Antibody replacements against a bacterial ferredoxin-type protein

The target is a bacterial 4Fe-4S ferredoxin-type domain-containing protein.

Target sequence: MRRVTPDTIAVVDLAVCDRCGLCLPLCPPEAIHLELNILTVDDATCTGCEKCVAPCPVGALAMTPLTPDSRLLTPSHAGR

Starting antibody Fv, numbered sequentially along each chain: VH: QVQLVQSGAEVKKPGSSVKVSCKASGGSFSYYLFHWVRQAPGQGLEYLGYILPSYGLTNYNEKFKGRVTITADKSTSTAYMELSSLRSEDTAVYYCARLRGGGGGGGIGYWGQGTMVTVSS VL: DVVMTQSPLSLPVTLGQPASISCRSSQSLDDSYGGNGLYWFQQRPGQSPRRLIYKVSNRDSGVPDRFSGSGSGTDFTLKISRVEAEDVGVYYCMQSLVFPATFGQGTKLEIK

Structure prediction before any mutation:
């Protein structure tokens, strides 16, 4: 079964994040890491599900389009 | 498959600087911590610091008293570590390492091949 | 800094016998949400370190099941159920909970 690369990933605003770790167990694929007091989201693992966004008590997580260096998807002509 | 390829060995005089490169291939660059670790001959591992390229966010081990600078170039997927005011005790193999990711539990996961830096007078 | 203390520093082992390496941290590595920030690395002679175990007990891909990790709080253990010739090298524990990341002194495993 091929995994579809998501259009967006969760990205943390480190200036807002208080490093509480609440989002870690909310991520089913376990794409969120808190190490050396830095919260990161692993774009190779994130599915774009958004489950981490609303529960963040300080609003530090948002969905952002994938960067060019992480990977690419070919746009389709179909289905606008 | 992620690979980290480092620049070649260097011989330096005391008081000079060295800049080691670490090019990531086979995977994403911007949203992963890139770590720098060194190992003096016959000794253990010593942590220097990290960069998170997406934010340009760095942190440095205070043990080096401001002599270490870590940078990244997203356009080439390359991290750099520069150590200034070199001394003979800085002779070591310098490693870059990346956060594993990709279902590998985070942390220091992928390692470069190492760059030998020799400081001799 | 968090001090990581390994024991023993030298570990001669007969082929096929078990080996055990202890790692003790100067403060608890327990976290609320993802397990401990405790990792084990193997460095074979002349090679870069290779991660064996992440977050106390999880084997990395391609690591044989004879390797296992355990522990919590300040006390952690790496076990090899049956030592093979390819296991020769230096083993390091590392914590990555608190900056800077810190390593144990290393345990040199040799076949006697």
């Amino acid at each position: 079964m091929r995994r579809v690369t998501p259009d967006t990933i969760a990205v943390v605003d480190l200036a807002v994040c208080d490093r509480c770790g609440l989002c870690l167990p909310l991520c089913p694929p376990e794409a969120i890491h808190l190490e050396l007091n830095i919260l990161t989201v692993d774009d190779a693992t994130c599915t774009g599900c958004e489950k981490c966004v609303a529960p963040c008590p300080v609003g530090a997580l948002a969905m952002t389009p994938l960067t060019p260096d992480s990977r690419l998807l070919t746009p389709s002509h179909a289905g606008r | 498959q992620v690979q980290l390829v480092q620049s070649g060995a260097e011989v330096k005089k005391p008081g000079s600087s060295v800049k080691v490169s670490c090019k990531a291939s086979g995977g994403s660059f911007s949203y992963y911590l890139f770590h720098w670790v060194r190992q003096a001959p016959g000794q253990g591992l010593e942590y220097l610091g990290y960069i998170l390229p997406s934010y340009g966010l760095t942190n440095y081990n205070e043990k080096f008293k401001g002599r270490v600078t870590i940078t990244a170039d997203k356009s080439t997927s390359t991290a750099y570590m520069e150590l200034s005011s070199l001394r003979s005790e800085d002779t070591a193999v310098y490693y870059c390492a990346r956060l594993r990711g990709g279902g590998g539990g985070g942390g220091i996961g992928y390692w470069g091949q190492g760059t030998m830096v020799t400081v001799s007078s | 800094d968090v001090v990581m203390t390994q024991s023993p520093l030298s570990l001669p082992v007969t082929l096929g016998q078990p080996a055990s390496i202890s790692c003790r941290s100067s403060q608890s590595l327990d976290d609320s949400y993802g397990g401990n920030g405790l990792y084990w690395f193997q460095q074979r002679p002349g090679q870069s370190p290779r991660r064996l175990i992440y977050k106390v007990s999880n084997r990395d891909s391609g690591v044989p099941d004879r390797f296992s990790g355990s522990g919590s709080g300040t006390d952690f253990t790496l076990k090899i159920s049956r030592v093979e010739a390819e296991d020769v090298g230096v083993y390091y524990c590392m914590q990555s909970l608190v900056f800077p990341a810190t390593f144990g002194q290393g345990t040199k495993l040799e076949i006697k």

All structures and binding outcomes here are computed predictions, untested by experiment.

1. VL Y33 rests against target C20, G21, L22 and P25, while VL S96, L97 and F99 surround target L36. Do VL Y33→D, S96→T, L97→Q and F99→Y make the binder less sticky? Prediction: Yes, far less sticky than the starting design, which stays. No reliable binding arrangement emerges. Putting a charge on a largely nonpolar patch may contribute.

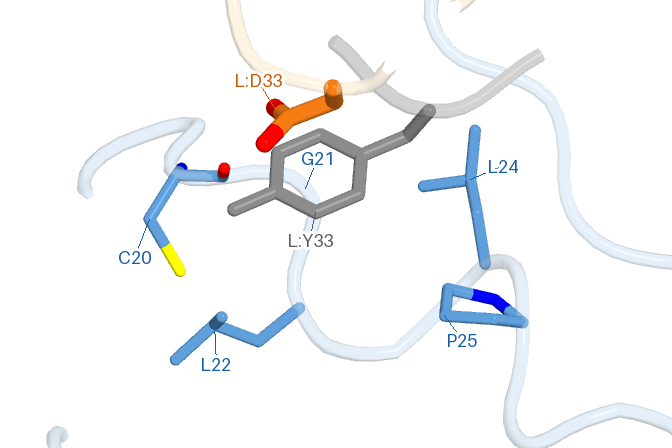
VL Y33→D, old side chain grey and new orange, beside target C20, G21, L22, L24 and P25 in blue. Dashes in these pictures mark polar contacts in a single prediction; the description keeps to bonds found in a majority of the models.

2. VH L99 only grazes target H33, E35 and T40. Is complex formation favoured or disfavoured by VH L99→R? Prediction: Favoured, and this candidate becomes the best design so far. Arginine packs against target H33, hydrogen-bonds to T40 and forms salt bridges with E35 and D42. Matching this acidic patch with a positive charge probably outweighs the hydrogen bonds that VH Y32 loses.

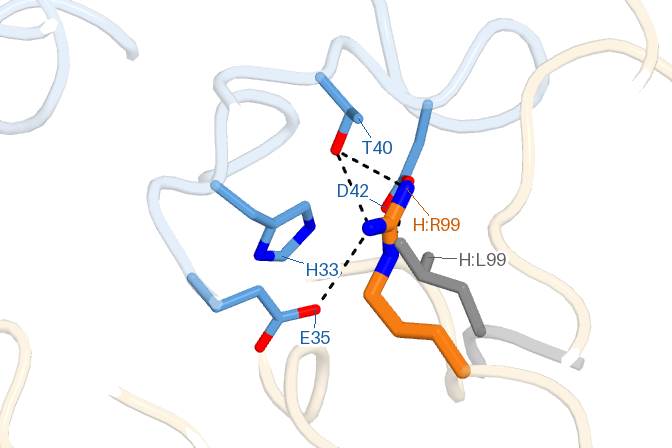
VH L99→R with target H33, E35, T40 and D42.

3. VH S28 and G102 hydrogen-bond to target D43 and T45 respectively, VH Y50 covers target L36 and I38, and VH G105 brushes target H33. Do VH S28→G, Y50→P, G102→P and G105→I give a gain of binding? Prediction: No, a large loss. No dependable complex is modelled, perhaps because prolines and added bulk distort the loops.

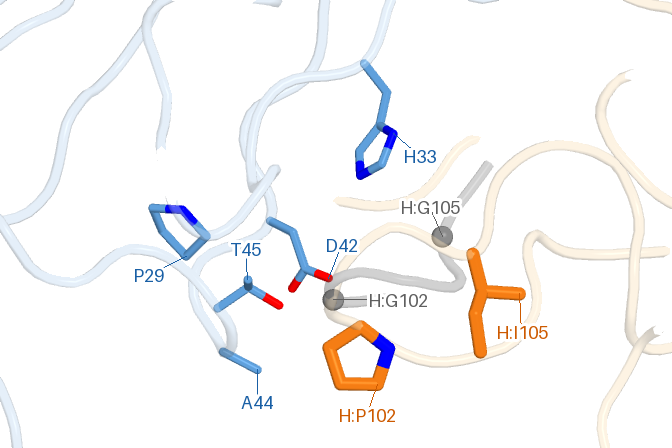
VH G102→P and G105→I near target P29, H33, D42, A44 and T45.

4. VH Y55 lies against target V12 and L14 and hydrogen-bonds to the V12 backbone. Does VH Y55→V make the binder less sticky? Prediction: No, about equally sticky, and tyrosine stays. Valine merely skims target L14, suggesting that the tyrosine's contacts are dispensable.

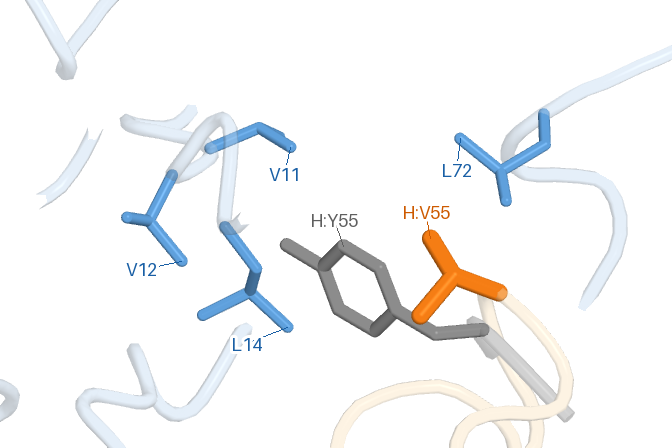
VH Y55→V near target V11, V12 and L14.

5. VH Y32 contacts target D42, VH Y55 meets target V12 and L14, and target L36 is held by VL S96 and grazed by VH H35. Is complex formation favoured or disfavoured by VH Y32→M, H35→Y and Y55→F with VL S96→M? Prediction: Disfavoured. The methionines preserve the old contacts and VH Y35 presses on target L36. However, VH F55 moves to target V11 without a hydrogen bond, and VH L52 leaves target T40. No single replacement can be blamed.

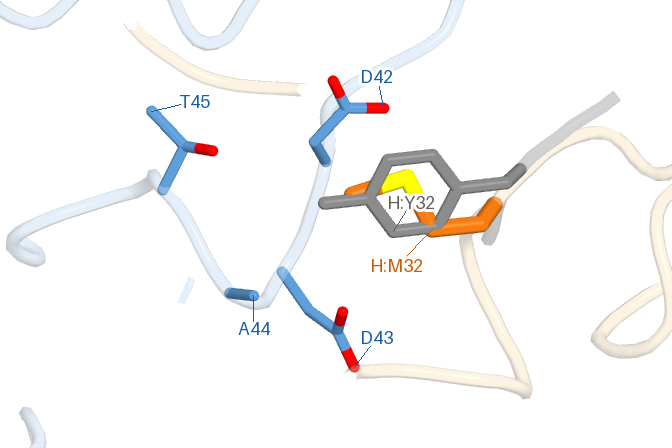
VH Y32→M beside target D42, D43, A44 and T45.

6. VH Y31 covers target I9, V11 and D43, and VH R99 bridges target E35 and D42. VL Y33 lies on the patch around target L22, and VL L97 bonds to the target L36 backbone. Is VH Y31→L and R99→K with VL Y33→W and L97→S a gain-of-binding combination? Prediction: No, it loses binding. VH L31 retains only target D43, VH K99 bridges only target D42, and VL S97 lacks the backbone bond. VL W33 bonds to target G21 but leaves C20 and L22. Reduced nonpolar packing may outweigh new VL bonds to target E35.

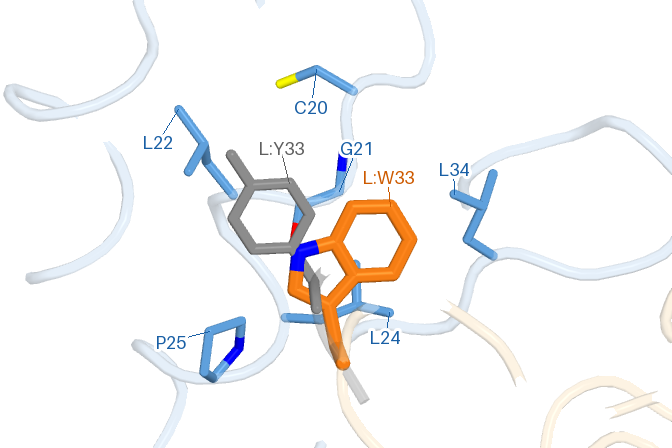
VL Y33→W with target C20, G21, L22 and P25.

7. VL A101 makes faint contact with target L36. With VL A101→V, does the binder become less sticky? Prediction: No, about as sticky, so alanine remains. Valine packs against target L36, but VL S96 loses its hold there and VL F99 its bond to target N37, plausibly cancelling the benefit.

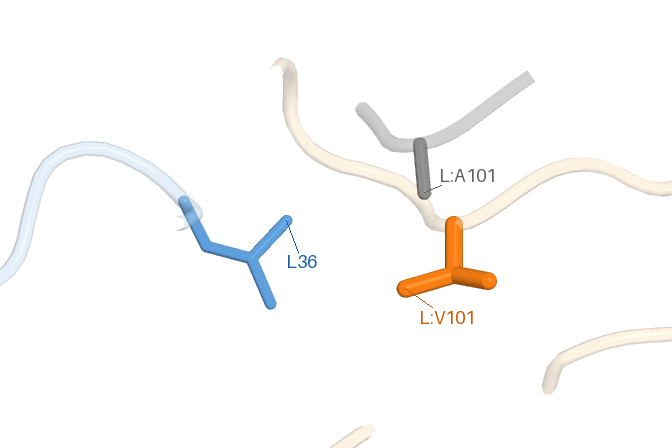
VL A101→V beside target L36.

8. VH G105, in the glycine-rich CDR-H3 loop, just reaches target H33. Does VH G105→L favour or disfavour complex formation? Prediction: It strongly disfavours it. The antibody finds no convincing placement. This position probably needs glycine's small size or its unusual backbone freedom.

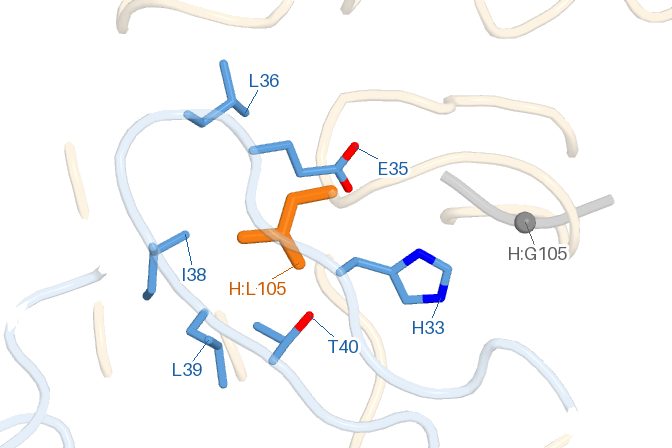
VH G105→L overlaid on the earlier design's pose, near target H33, E35, L36, I38 and T40.

9. VL S96 packs against target L36 and shares a backbone hydrogen bond with it. Should VL S96→T be considered a gain-of-binding variant? Prediction: No, binding is roughly neutral, and serine stays. Threonine keeps both contacts and reaches target E35, while VL L97 loses its backbone bond to target L36. This replacement alone seems unlikely to explain candidate 1.

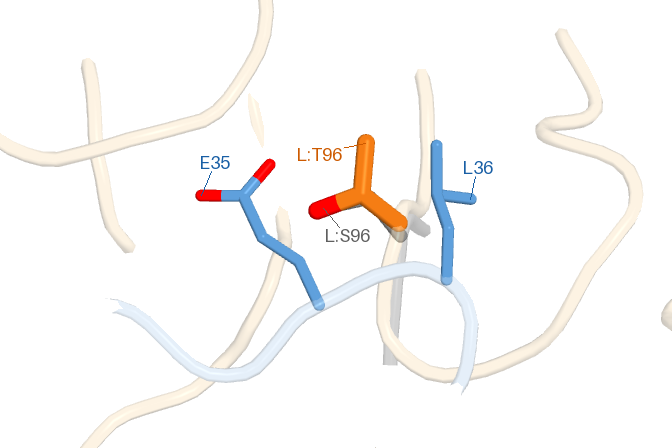
VL S96→T with target E35 and L36.

10. VH Y50 and VL F99 flank target L36, VH G106 skims target H33 and E35, and VL Y33 covers the target L22 patch. Do VH Y50→F and G106→Y with VL Y33→R and F99→W reduce stickiness? Prediction: Yes, greatly. Packing on target L36 survives, VH Y106 meets target H33, and VL R33 shifts to target R19, C20 and L34. VH R99 loses both salt bridges, a likely cost that cannot be traced to one replacement.

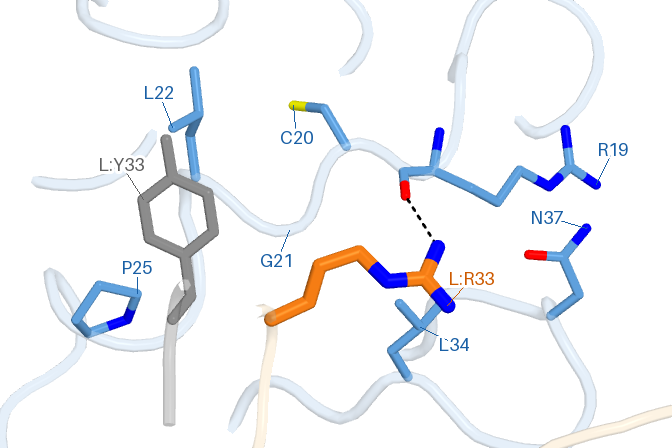
VL Y33→R among target R19, C20, G21, L22, P25 and L34.

11. VH L57, in CDR-H2, leans on target I38. Is complex formation favoured or disfavoured by VH L57→V? Prediction: Favoured, so valine joins VH R99 in the best design so far. It only brushes target L14 and I38, and VL F99 loses its bond to target N37, but VH Y50 gains one to the target L36 backbone. The shorter side chain may let its neighbours settle better.

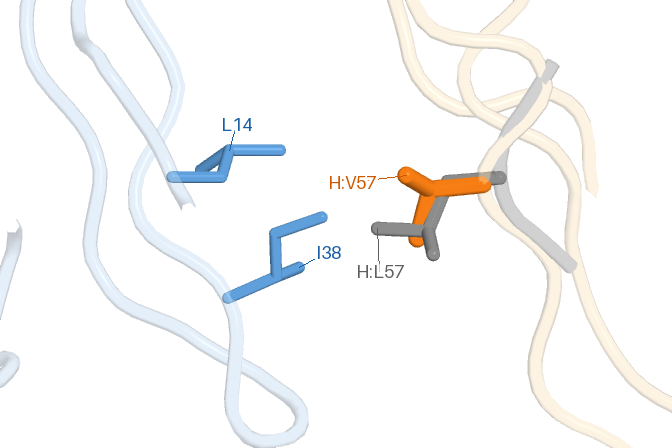
VH L57→V near target L14 and I38.

12. VH Y31 contacts target I9 and D43, VL V98 grazes target L36, and VH S54 and VL G37 have no consistent partner. Do VH Y31→F and S54→Y with VL G37→A and V98→P give a gain of binding? Prediction: Yes, and all four enter the best design so far. VH F31 and Y54 both reach target V11, VL A37 and Y39 engage target E35, and VL P98 makes little contact. The added packing may more than repay the lost salt bridge between VH R99 and target E35, though individual contributions are unresolved.

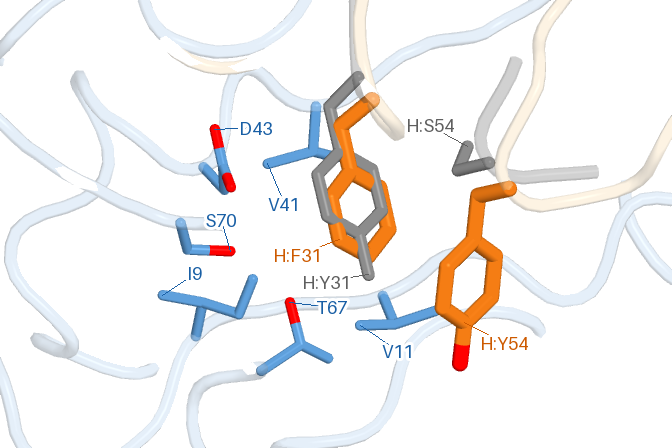
VH Y31→F and S54→Y with target I9, V11 and D43.

13. VH V57 skims target L14 and I38, VH G107 and VL A37 engage target E35, and VL F99 covers target L36 and N37. Is the binder less sticky with VH V57→I and G107→A plus VL A37→R and F99→L? Prediction: Yes, much less. No trustworthy complex emerges to explain why, although crowding around target E35 is possible.

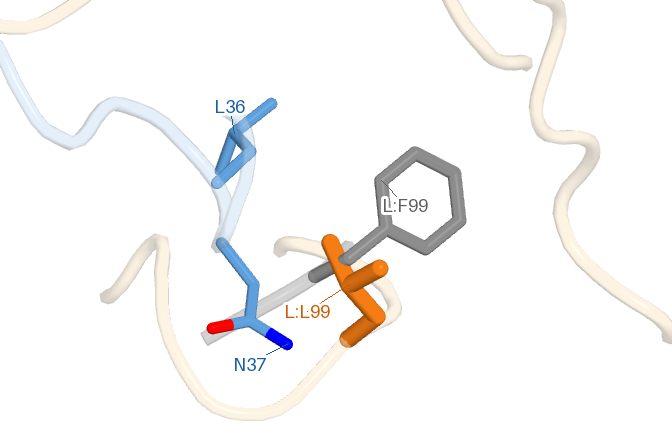
VL F99→L beside target L36 and N37.

14. VH S30 hydrogen-bonds to target D69, and VH Y54 rests on target V11. VH G27 brushes target L73, as VH G101 does target D42 and T45. Do VH G27→R, S30→I, Y54→F and G101→P favour or disfavour complex formation? Prediction: They strongly disfavour it. VH I30 packs against target S70 and L73, VH F54 keeps target V11, and VH R27 and P101 touch little. Losing the bonds to target D69 and the bridge from VH R99 to target D42 probably contributes.

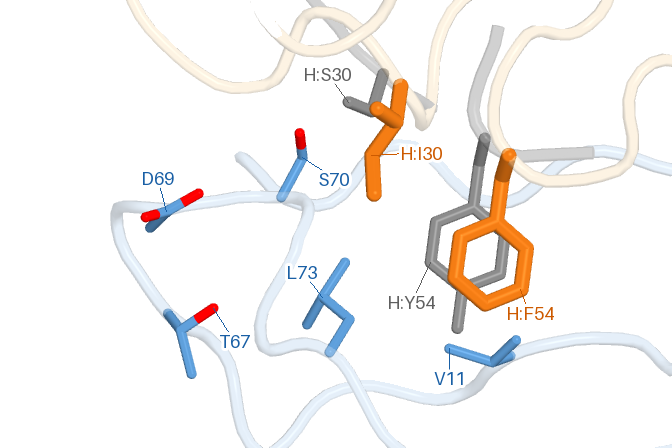
VH S30→I and Y54→F near target V11, D69, S70 and L73.

15. VH L33 sits on target I38 and T40, VL S96 bonds to target E35 and L36, and VH H35 and G105 graze target L36 and H33 respectively. Is VH L33→E, H35→D and G105→H with VL S96→R a gain-of-binding combination? Prediction: No, it loses binding heavily, with no reliable placement. Charges beside nonpolar residues could hurt, but replacing VH G105 may suffice, as in candidate 8.

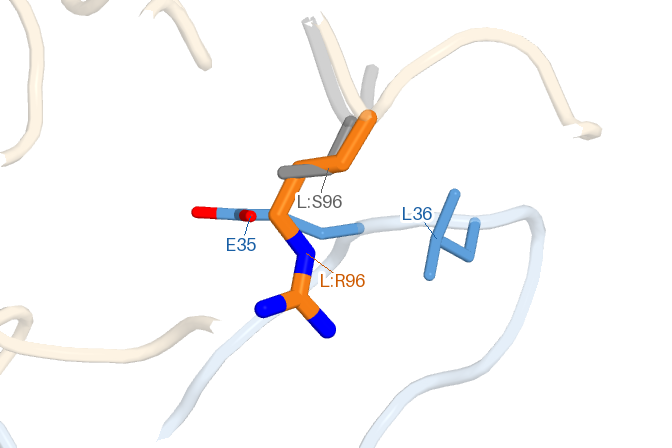
VL S96→R overlaid on the earlier design's pose, beside target E35 and L36.

16. VL A101 still only brushes target L36. Does VL A101→D make the binder less sticky? Prediction: Yes, far less. Aspartate presses against target L36, which loses its bond to VH Y50 and its packing with VL S96. Since valine is tolerated in candidate 7, buried charge is a likelier cause than size.

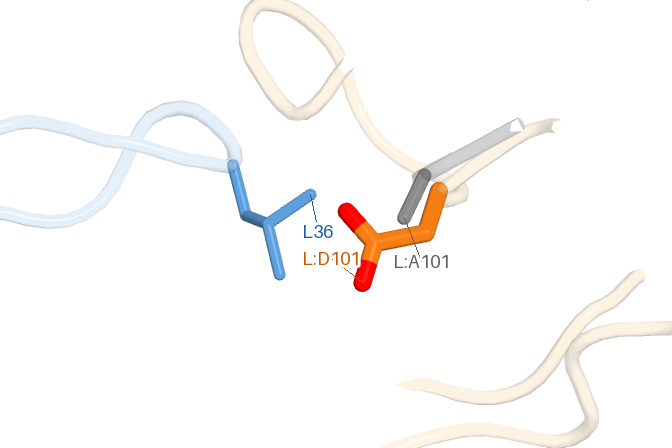
VL A101→D beside target L36.

17. VH S28 bonds to target D43, VH Y54 covers target V11, VH R99 holds target H33, T40 and D42, and VL A101 borders target L36. Is complex formation favoured or disfavoured by VH S28→F, Y54→F and R99→Y with VL A101→D? Prediction: Strongly disfavoured. The antibody shifts, taking VH F54 to target T74 and P75. VH Y99 bonds to target H33 but cannot form a salt bridge. VL A101→D, damaging alone, may account for much of the loss.

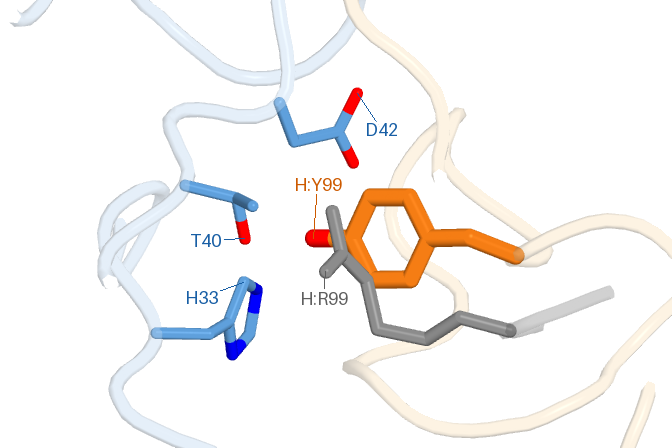
VH R99→Y with target H33, T40 and D42.

The overall best is candidate 12, predicted to bind far better than the starting design. It carries VH Y31→F, S54→Y, L57→V and L99→R with VL G37→A and V98→P.

Final sequence: VH: QVQLVQSGAEVKKPGSSVKVSCKASGGSFSFYLFHWVRQAPGQGLEYLGYILPYYGVTNYNEKFKGRVTITADKSTSTAYMELSSLRSEDTAVYYCARRRGGGGGGGIGYWGQGTMVTVSS VL: DVVMTQSPLSLPVTLGQPASISCRSSQSLDDSYGGNALYWFQQRPGQSPRRLIYKVSNRDSGVPDRFSGSGSGTDFTLKISRVEAEDVGVYYCMQSLPFPATFGQGTKLEIK

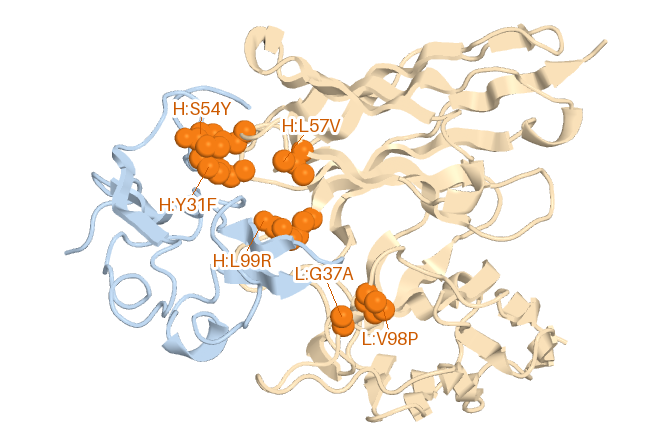
The final complex, with the target pale blue, the binder pale orange and side chains changed from the start as orange spheres.

The predictions favour arginine at VH 99, facing target H33, T40 and D42, and the smaller valine over leucine at VH 57. They favour uncharged packing and backbone hydrogen bonds around target L36 and I38, supplied by VH L33, Y50 and L52 and VL S96, L97 and F99. Aromatic rings at VH 31 and 54 over target V11, tyrosine at VL 33 over target L22, and alanine at VL 37 beside target E35 also appear suitable, though that evidence comes from combined replacements.

The predictions argue against bulk at VH G105 and negative charge at VL 101. Combinations that break the salt bridge to target D42 also fare poorly.